Student: The target is a winged helix-turn-helix domain-containing protein from Hyphomicrobiales: MANHPEFTRAVATHLTQQVRVLTRRVFEFSTMAVRQRLWAELLRLAEAAAKGEGQALLSPPPTHAEIASRISTHREAVTREFAWLEAQGFIVKEGRALKVPDLQKLRGLVGSD
The starting nanobody, numbered sequentially, is: DVQLVESGGGLVQAGGSLRLSCAASGFTFVVYNMYWGRQAPGKGREWVSGINAYTGTTAYASSVKGRFTISRDNAKNTLYLQMNNLKPEDTALYYCVKGRYRGGPLSFGLDGPNYWGQGTQVTVSS

Predicted structure:
Amino acid sequence: MANHPEFTRAVATHLTQQVRVLTRRVFEFSTMAVRQRLWAELLRLAEAAAKGEGQALLSPPPTHAEIASRISTHREAVTREFAWLEAQGFIVKEGRALKVPDLQKLRGLVGSD
Amino acid sequence: DVQLVESGGGLVQAGGSLRLSCAASGFTFVVYNMYWGRQAPGKGREWVSGINAYTGTTAYASSVKGRFTISRDNAKNTLYLQMNNLKPEDTALYYCVKGRYRGGPLSFGLDGPNYWGQGTQVTVSS
């Protein structure tokens, strides 16, 4: 009797933790798949604009809605990812244009898998 | 090749401070969660601290919380651990650790270690 409720509680705790781990893993993989598609699309646009140069200027920049439609996601996910990309220095706002200051750095991100 | 090179360890008096650095190469540092682990003499490896690649959120083992600060410089591909108010119990080989999967907003601690550095020794004398 002494270990029956403690054993039951331990098993329930373990299963709950396993469900948490699996749920988070599924969410993380799904989130990363969207991010990867966005990085690839950005690289495609930047390489076309750069015409062989090491940096690119997107003028006019693609709208977040256009990108979201093209990569099958929601505008909010694109907006959030662009904020992250800007914070890390992969893109820079220049007036009404969007600059990719280092294409090689962006290529590295796309190939990070 | 993934390479993690720790530095900044040494001998320090109790109450003192050290700053560990980890130079990373061979992978896209900015998208991986990074961690510090340690191994005290005669003990197994233990988690010390982690920093999420996407959100920048940090976490700490209870034994070091309030005394240690993890940070990263993505431009320099470098991970740091500022260790203050060091105690003899902190004596260990400290390892820089790369997460297994690219990180997202919730991946803290889930991705398991993929690669451990060689470690840098921290010795705290009483």
């Amino acid at each position: 009797m002494a270990n029956h409720p403690e054993f039951t509680r331990a098993v329930a705790t373990h299963l709950t933790q396993q469900v948490r781990v699996l749920t988070r893993r599924v969410f993380e993989f799904s989130t990363m798949a969207v991010r990867q598609r966005l990085w690839a699309e950005l690289l495609r646009l930047a390489e076309a604009a750069a015409k062989g140069e090491g940096q690119a200027l997107l003028s006019p920049p693609p709208t977040h809605a256009e990108i979201a439609s093209r990569i099958s996601t929601h505008r909010e996910a694109v907006t959030r990812e662009f904020a992250w990309l800007e914070a890390q220095g992969f893109i820079v706002k220049e007036g009404r244009a969007l600059k990719v200051p280092d294409l090689q750095k962006l290529r590295g991100l796309v190939g990070s898998d | 090749d993934v390479q993690l090179v720790e530095s900044g360890g040494g001998l320090v008096q109790a109450g003192g401070s050290l700053r560990l650095s980890c130079a990373a190469s061979g992978f896209t540092f900015v998208v991986y969660n990074m961690y510090w682990g340690r191994q005290a003499p005669g003990k197994g490896r233990e988690w010390v601290s982690g920093i999420n690649a996407y959100t920048g959120t940090t976490a700490y083992a209870s034994s070091v919380k309030g005394r240690f600060t993890i940070s990263r410089d993505n431009a320099k591909n470098t991970l740091y651990l500022q260790m203050n108010n060091l105690k003899p119990e902190d004596t260990a080989l400290y390892y820089c650790v790369k997460g297994r999967y690219r990180g997202g907003p919730l991946s803290f601690g889930l991705d398991g270690p993929n690669y451990w550095g060689q470690g840098t020794q921290v010795t705290v004398s009483s």

Tutor: Every structure and binding effect here is a computed prediction, not a measurement.

Student: Does the V30F/V31M/R102H candidate bind less or more avidly than this parent sequence?

Tutor: Far less avidly, by prediction. In the parent's CDR1, Val30 rests against target Trp84, Gln88 and Phe90, and Val31 grazes Trp39. In CDR3, Arg102 hydrogen-bonds to target Gln36 and Ser112. Larger CDR1 side chains may crowd the site, and histidine lacks arginine's reach, but no reliable pose emerges to check this.

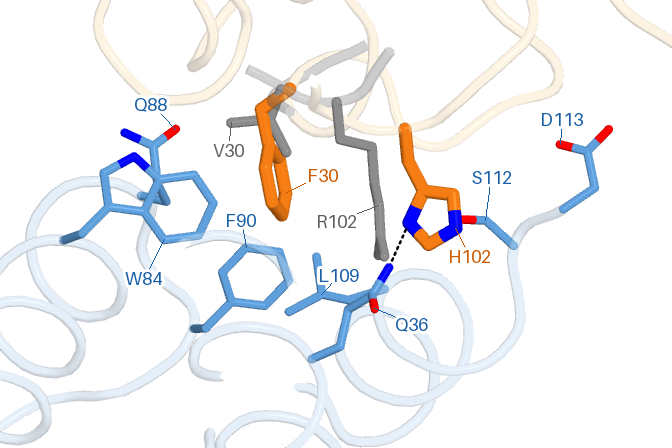
R102H and V30F near target Gln36, Trp84 and Phe90, with old side chains gray, new ones orange and target residues blue. Here and below, any dashes link polar atoms that lie close in one sampled model; the discussion ignores those that don't recur across predictions.

Student: Consider A53L/L106A/S107N. Does it raise, lower or preserve binding?

Tutor: It lowers predicted binding sharply, leaving the placement uncertain. The parent's CDR2 Ala53 only brushes target Trp84. Its CDR3 Leu106 lies against target Arg24, Phe27 and Glu28, and the Ser107 backbone bonds to Glu28. Alanine would give up much of leucine's nonpolar surface, which may contribute.

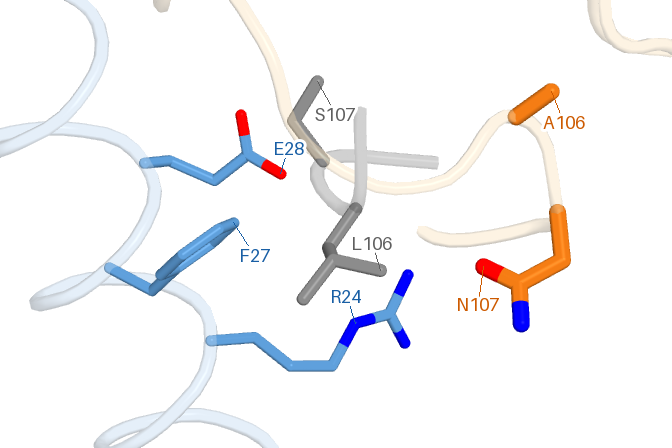
L106A and S107N overlaid on the parent's pose, near target Arg24, Phe27 and Glu28.

Student: Does G103D/S107N/L110F reduce the binder's hold?

Tutor: Yes, the modeled hold is greatly reduced, with no dependable pose. All three sit in CDR3, where the parent's Gly103 backbone bonds to target Arg35 and Leu110 leans on target Arg24. Aspartate could restrict the loop or repel target Glu28.

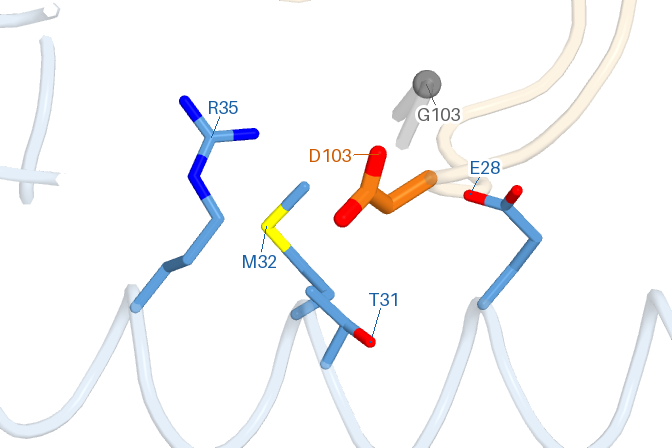
G103D overlaid on the parent's pose, near target Glu28, Met32 and Arg35.

Student: How would N52D/P105E change engagement?

Tutor: Predicted engagement weakens greatly. Binder Asn52, in CDR2, has no lasting target contact, while CDR3 Pro105 sits against target Phe27. Both mutations add negative charge, but without a trustworthy pose neither can be singled out.

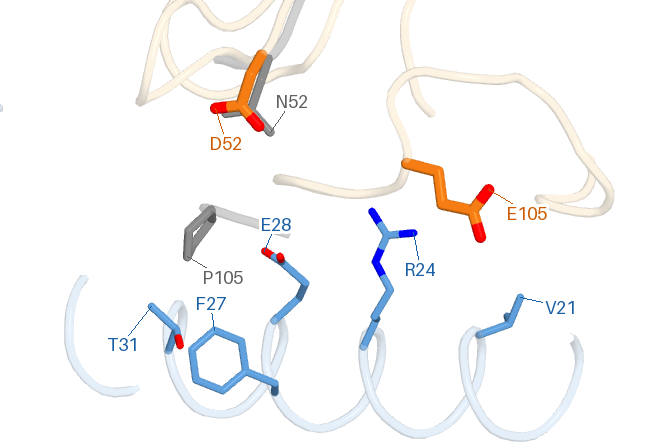
P105E and N52D overlaid on the parent's pose, with target Arg24, Phe27 and Glu28.

Student: Can Y54W/R102Y out-bind the parent sequence?

Tutor: No, it is predicted to fall far short and finds no convincing placement. The parent's CDR2 Tyr54 lies against target Arg35 and Trp84 and hydrogen-bonds to Glu81. Tryptophan keeps an aromatic face there, whereas tyrosine at binder position 102 removes a positive charge beside target Asp113, a plausible cost.

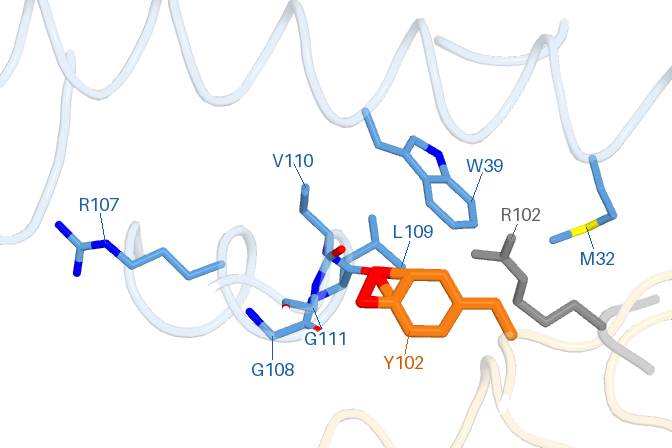
R102Y with target Met32, Trp39 and Leu109.

Student: Does A53S/P105E bind less or more avidly?

Tutor: More avidly, by prediction, so it becomes the parent sequence. Binder Ser53 brushes target Trp84, as alanine does. Glu105 trades proline's contact with target Phe27 for a backbone hydrogen bond to Glu28, despite their like charges. Binder Gly103, Gly104 and Leu106 lose backbone bonds to target Arg35, Glu28 and Arg24, respectively. These contacts don't readily explain the gain, and since P105E fares badly alongside N52D, context seems to matter.

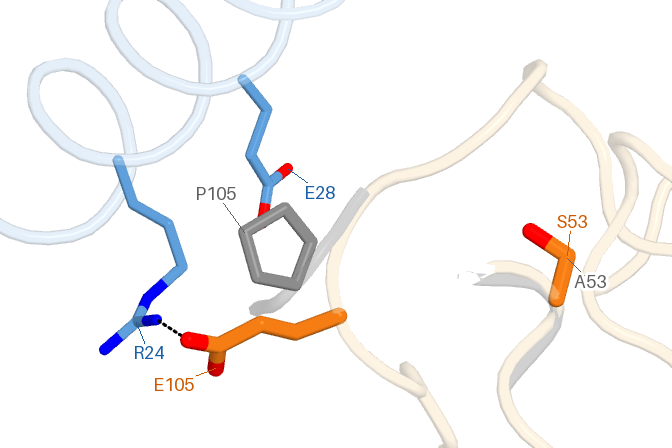
P105E and A53S with target Arg24 and Glu28, the old binder overlaid on the new pose.

Student: Consider G104R/N114D. What happens to binding?

Tutor: Predicted binding drops steeply. In the parent's CDR3, Gly104 just grazes target Glu28, and Asn114 makes no stable contact. Arginine could in principle pair with that glutamate, but no reliable pose shows it doing so.

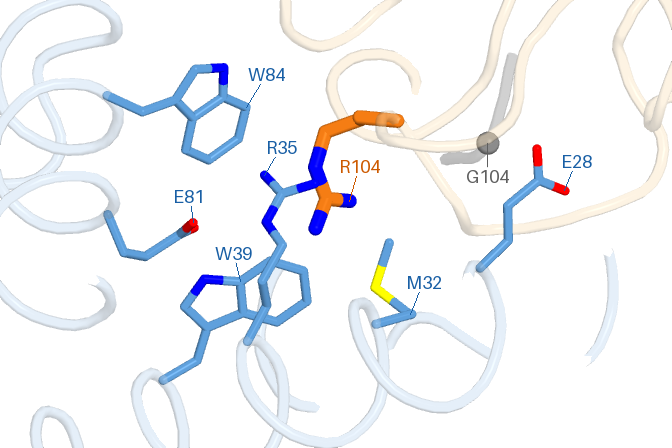
G104R overlaid on the parent's pose, with target Glu28, Met32 and Arg35.

Student: Does G104R/P113L loosen the hold?

Tutor: Yes, the predicted hold is much weaker. The binder shifts, and Arg104 lands against target Phe29. Binder Glu105 picks up target Arg25 but loses its backbone bond to Glu28. CDR3 position 113 has no steady contact as proline or leucine. The loop's displacement may be the cost.

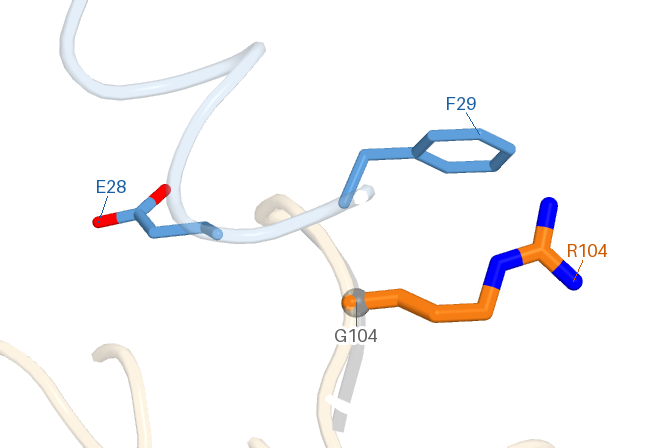
G104R with target Glu28 and Phe29, the old binder overlaid on the new pose.

Student: How would N52D/G104R/N114D change engagement?

Tutor: It weakens modeled engagement severely, with no settled pose. Neither binder asparagine has a steady target contact to lose, so contacts explain little. Adding N52D does not rescue G104R/N114D.

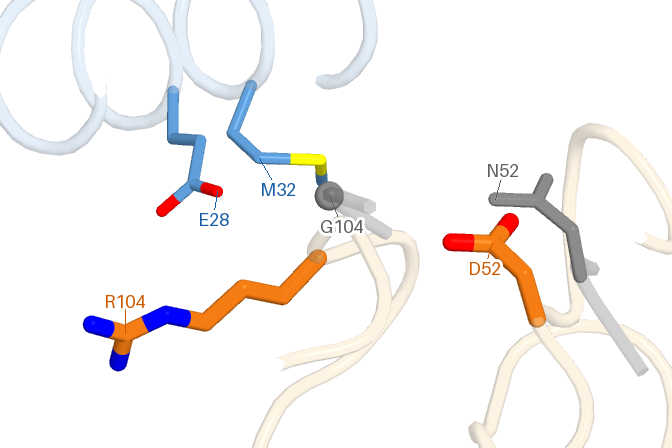
G104R and N52D with target Glu28 and Met32.

Student: Can N52D/G104R out-bind the parent sequence?

Tutor: No, it falls far short in the prediction, again without a credible placement. Binder Asn114 is retained here, so its mutation cannot be the whole explanation for the previous result.

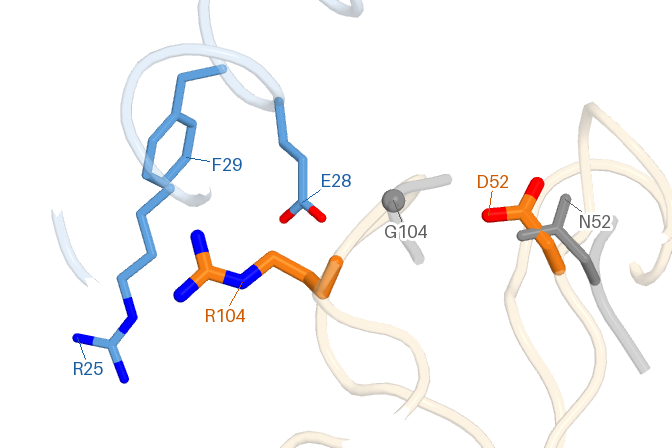
G104R and N52D with target Arg25, Glu28 and Phe29.

Student: Does G99D/G104R/P113L bind less or more avidly?

Tutor: More avidly, the prediction says, and it becomes the parent sequence. Where glycine only grazes target Glu28, Arg104 forms a salt bridge with it and also lies against the like-charged Arg25. Binder Glu105 gains packing against target Arg24 and Glu28. G99D alone separates this candidate from G104R/P113L, so it makes the difference in this background. Neither Asp99 nor Leu113 steadily touches the target, so Asp99 may act within CDR3, helping to position the arginine.

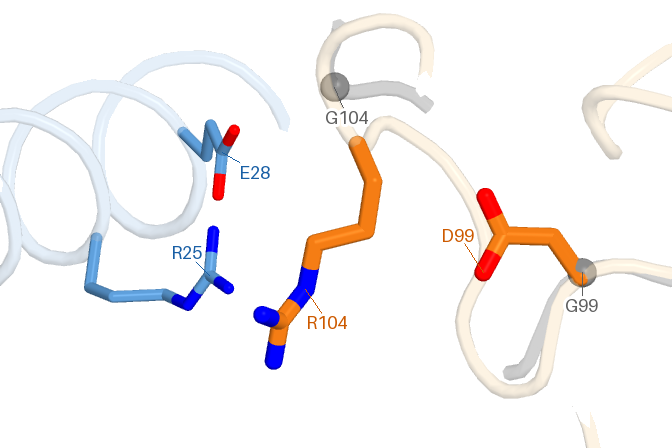
G104R and G99D with target Arg25 and Glu28.

Student: Consider Y32H/R104S/S107D. Does binding rise, fall or hold?

Tutor: It falls steeply in the model. Binder Ser104 only skims target Glu28, and the salt bridge is gone, a likely cost. In CDR1, His32 loses tyrosine's faint touch on target Asp113. Binder position 107 has no steady contact before or after.

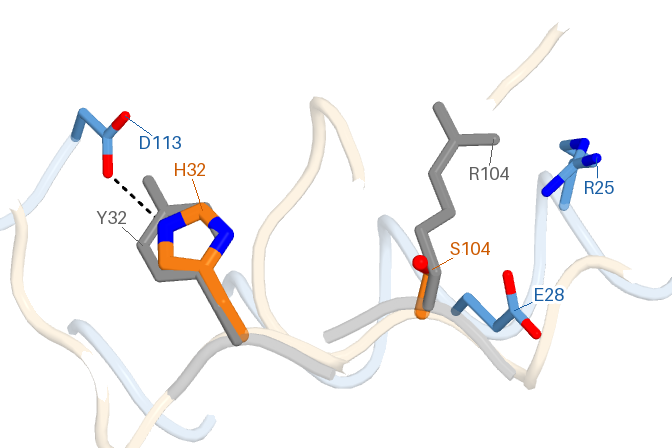
R104S and Y32H with target Arg25, Glu28 and Asp113.

Student: Does S53G/R104I reduce the hold?

Tutor: Yes, the predicted hold is much reduced, and the pose is unresolved. Binder Ser53 has only a light touch on target Trp84 to lose. Isoleucine cannot reproduce Arg104's charge pairing with target Glu28, which may matter more.

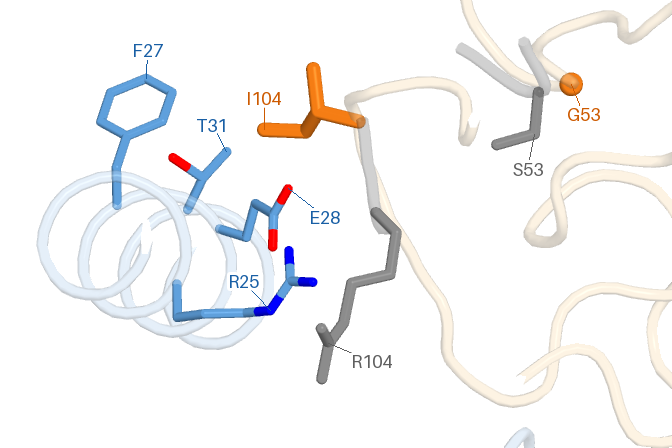
R104I and S53G overlaid on the parent's pose, with target Arg25, Phe27 and Glu28.

Student: How would Y54I/R102H change engagement?

Tutor: Expected engagement weakens greatly, with no clear placement. In this parent, Tyr54 also reaches target Arg80, and Arg102 forms a salt bridge with target Asp113. Isoleucine has no hydroxyl for target Glu81, and the shorter, mostly neutral histidine probably cannot sustain the bridge.

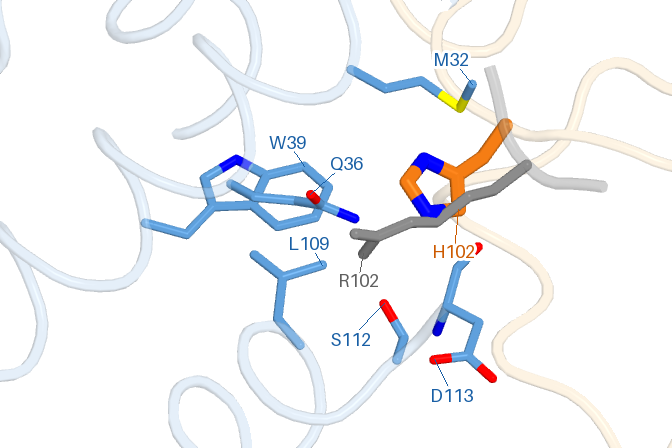
R102H with target Met32, Gln36, Ser112 and Asp113.

Student: Can R102E/R104D out-bind the parent sequence?

Tutor: No, it is predicted to trail far behind, with no dependable pose. The binder's two arginines pair with target Asp113 and Glu28, so reversing both charges would likely turn attraction into repulsion.

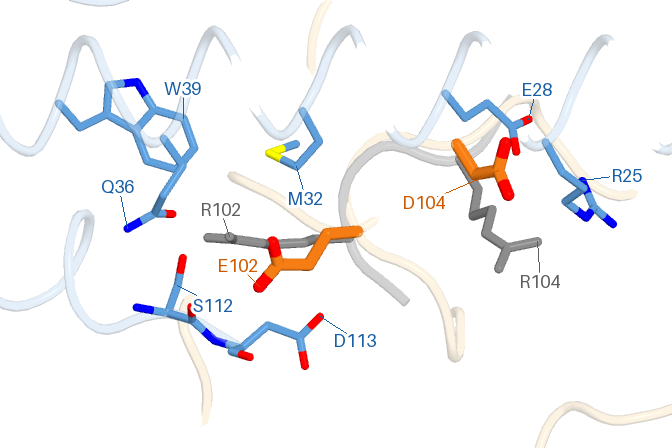
R102E and R104D overlaid on the parent's pose, with target Glu28, Gln36 and Asp113.

Student: Does Y54L/G103D/R104Y bind less or more avidly?

Tutor: Far less avidly, by prediction, and its placement is uncertain. Leucine cannot make Tyr54's hydrogen bond to target Glu81, nor tyrosine Arg104's salt bridge. Aspartate also adds charge where binder Gly103 skims target Glu28 and Met32. Any of these could contribute.

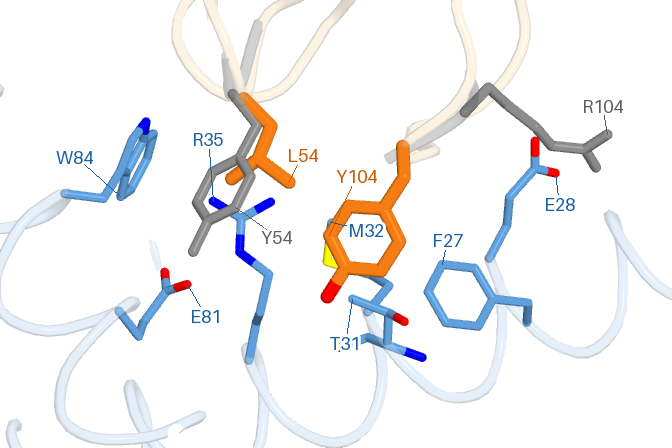
R104Y and Y54L overlaid on the parent's pose, with target Glu28, Glu81 and Trp84.

Student: Consider Y54W/R104V. Does it raise, lower or preserve binding?

Tutor: It lowers predicted binding greatly. Binder Trp54 keeps tyrosine's contacts with target Arg35, Arg80, Glu81 and Trp84, and Ser53 gains a backbone bond to Trp84. Val104 rests against target Phe27 and Glu28 without a salt bridge, while binder Glu105 loses its packing and backbone bond with Glu28. That points toward CDR3, though neither mutation is tested alone.

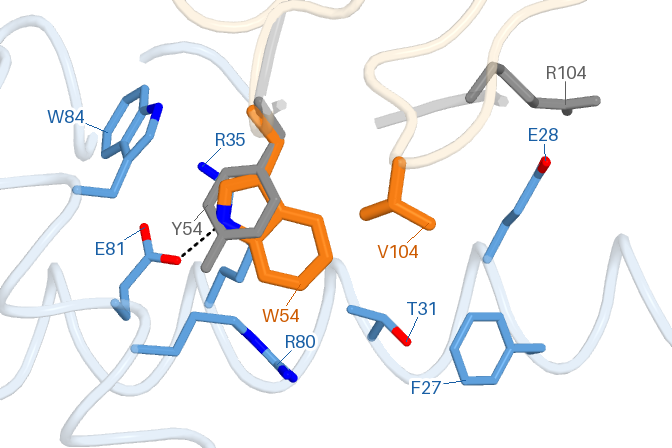
Y54W and R104V with target Phe27, Glu28, Glu81 and Trp84.

Student: Does Y101T/G103S loosen the hold?

Tutor: Yes, the computed hold is far weaker. CDR3 position 101 has no steady contact either way, and Ser103 loses glycine's light touch on target Glu28 and Met32. Both the Arg104 salt bridge and the Glu105 backbone bond to target Glu28 disappear, suggesting that these neighbors help shape the loop.

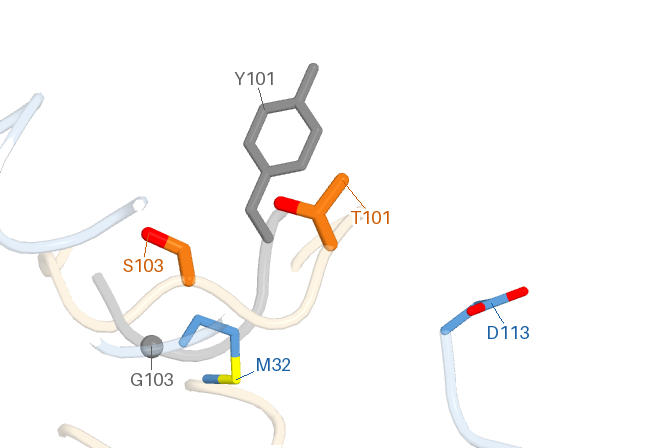
G103S and Y101T with target Met32 and Asp113.

Student: How would T28E/Y101D/G103D change engagement?

Tutor: Predicted engagement weakens drastically, with no reliable pose. The parent's CDR1 Thr28 hydrogen-bonds to the backbone of target Gly108 and nestles against Leu109 and Ser112. A longer, charged glutamate may not fit there, and the two aspartates could disturb CDR3 or repel nearby target acids.

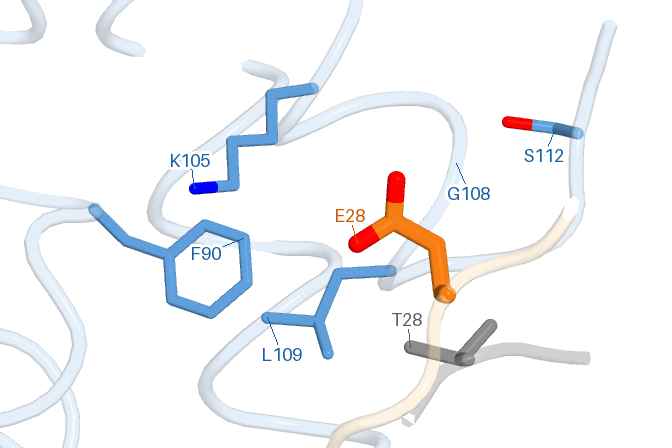
T28E with target Gly108, Leu109 and Ser112.

Student: Which design is best overall?

Tutor: The one carrying A53S/G99D/G104R/P105E/P113L. It is predicted to bind far better than the start, although its modeled interface is only moderately certain: DVQLVESGGGLVQAGGSLRLSCAASGFTFVVYNMYWGRQAPGKGREWVSGINSYTGTTAYASSVKGRFTISRDNAKNTLYLQMNNLKPEDTALYYCVKDRYRGRELSFGLDGLNYWGQGTQVTVSS

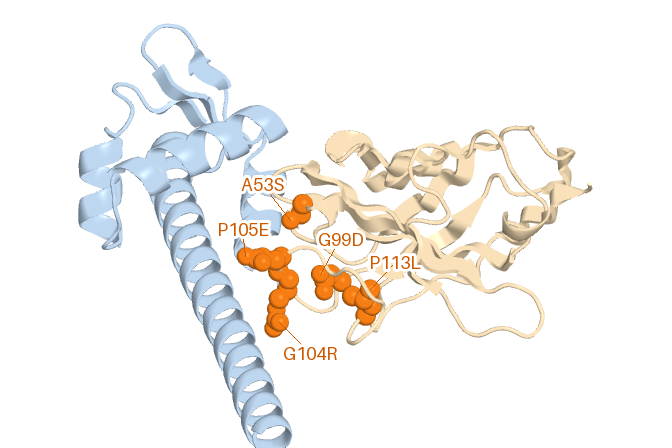
The whole final complex, target pale blue and binder pale orange, with side chains that differ from the start as orange spheres.

Student: What does this target want from a binder?

Tutor: The predictions favor long, positive side chains in CDR3: Arg102 for target Gln36, Ser112 and Asp113, and Arg104 for the helical Glu28, with binder Glu105 lying against target Arg24 and Glu28. Arg104 appears to need the right surroundings, since it is favored only in the candidate with Asp99 and Leu113.

In CDR2, they favor an aromatic hydrogen-bond donor, Tyr54, against target Arg35, Arg80, Glu81 and Trp84. In CDR1, compact side chains suit the surface: Thr28 at target Gly108 and Leu109, Val30 at Trp84, Gln88 and Phe90, and Val31 at Trp39. Framework Asn74 adds a hydrogen bond to target Gln88.

They disfavor candidates that replace either arginine, give binder Gly103 a side chain, put an aliphatic residue at position 54 or carry N52D. Because these mutations always come in combination, each individual penalty remains an inference.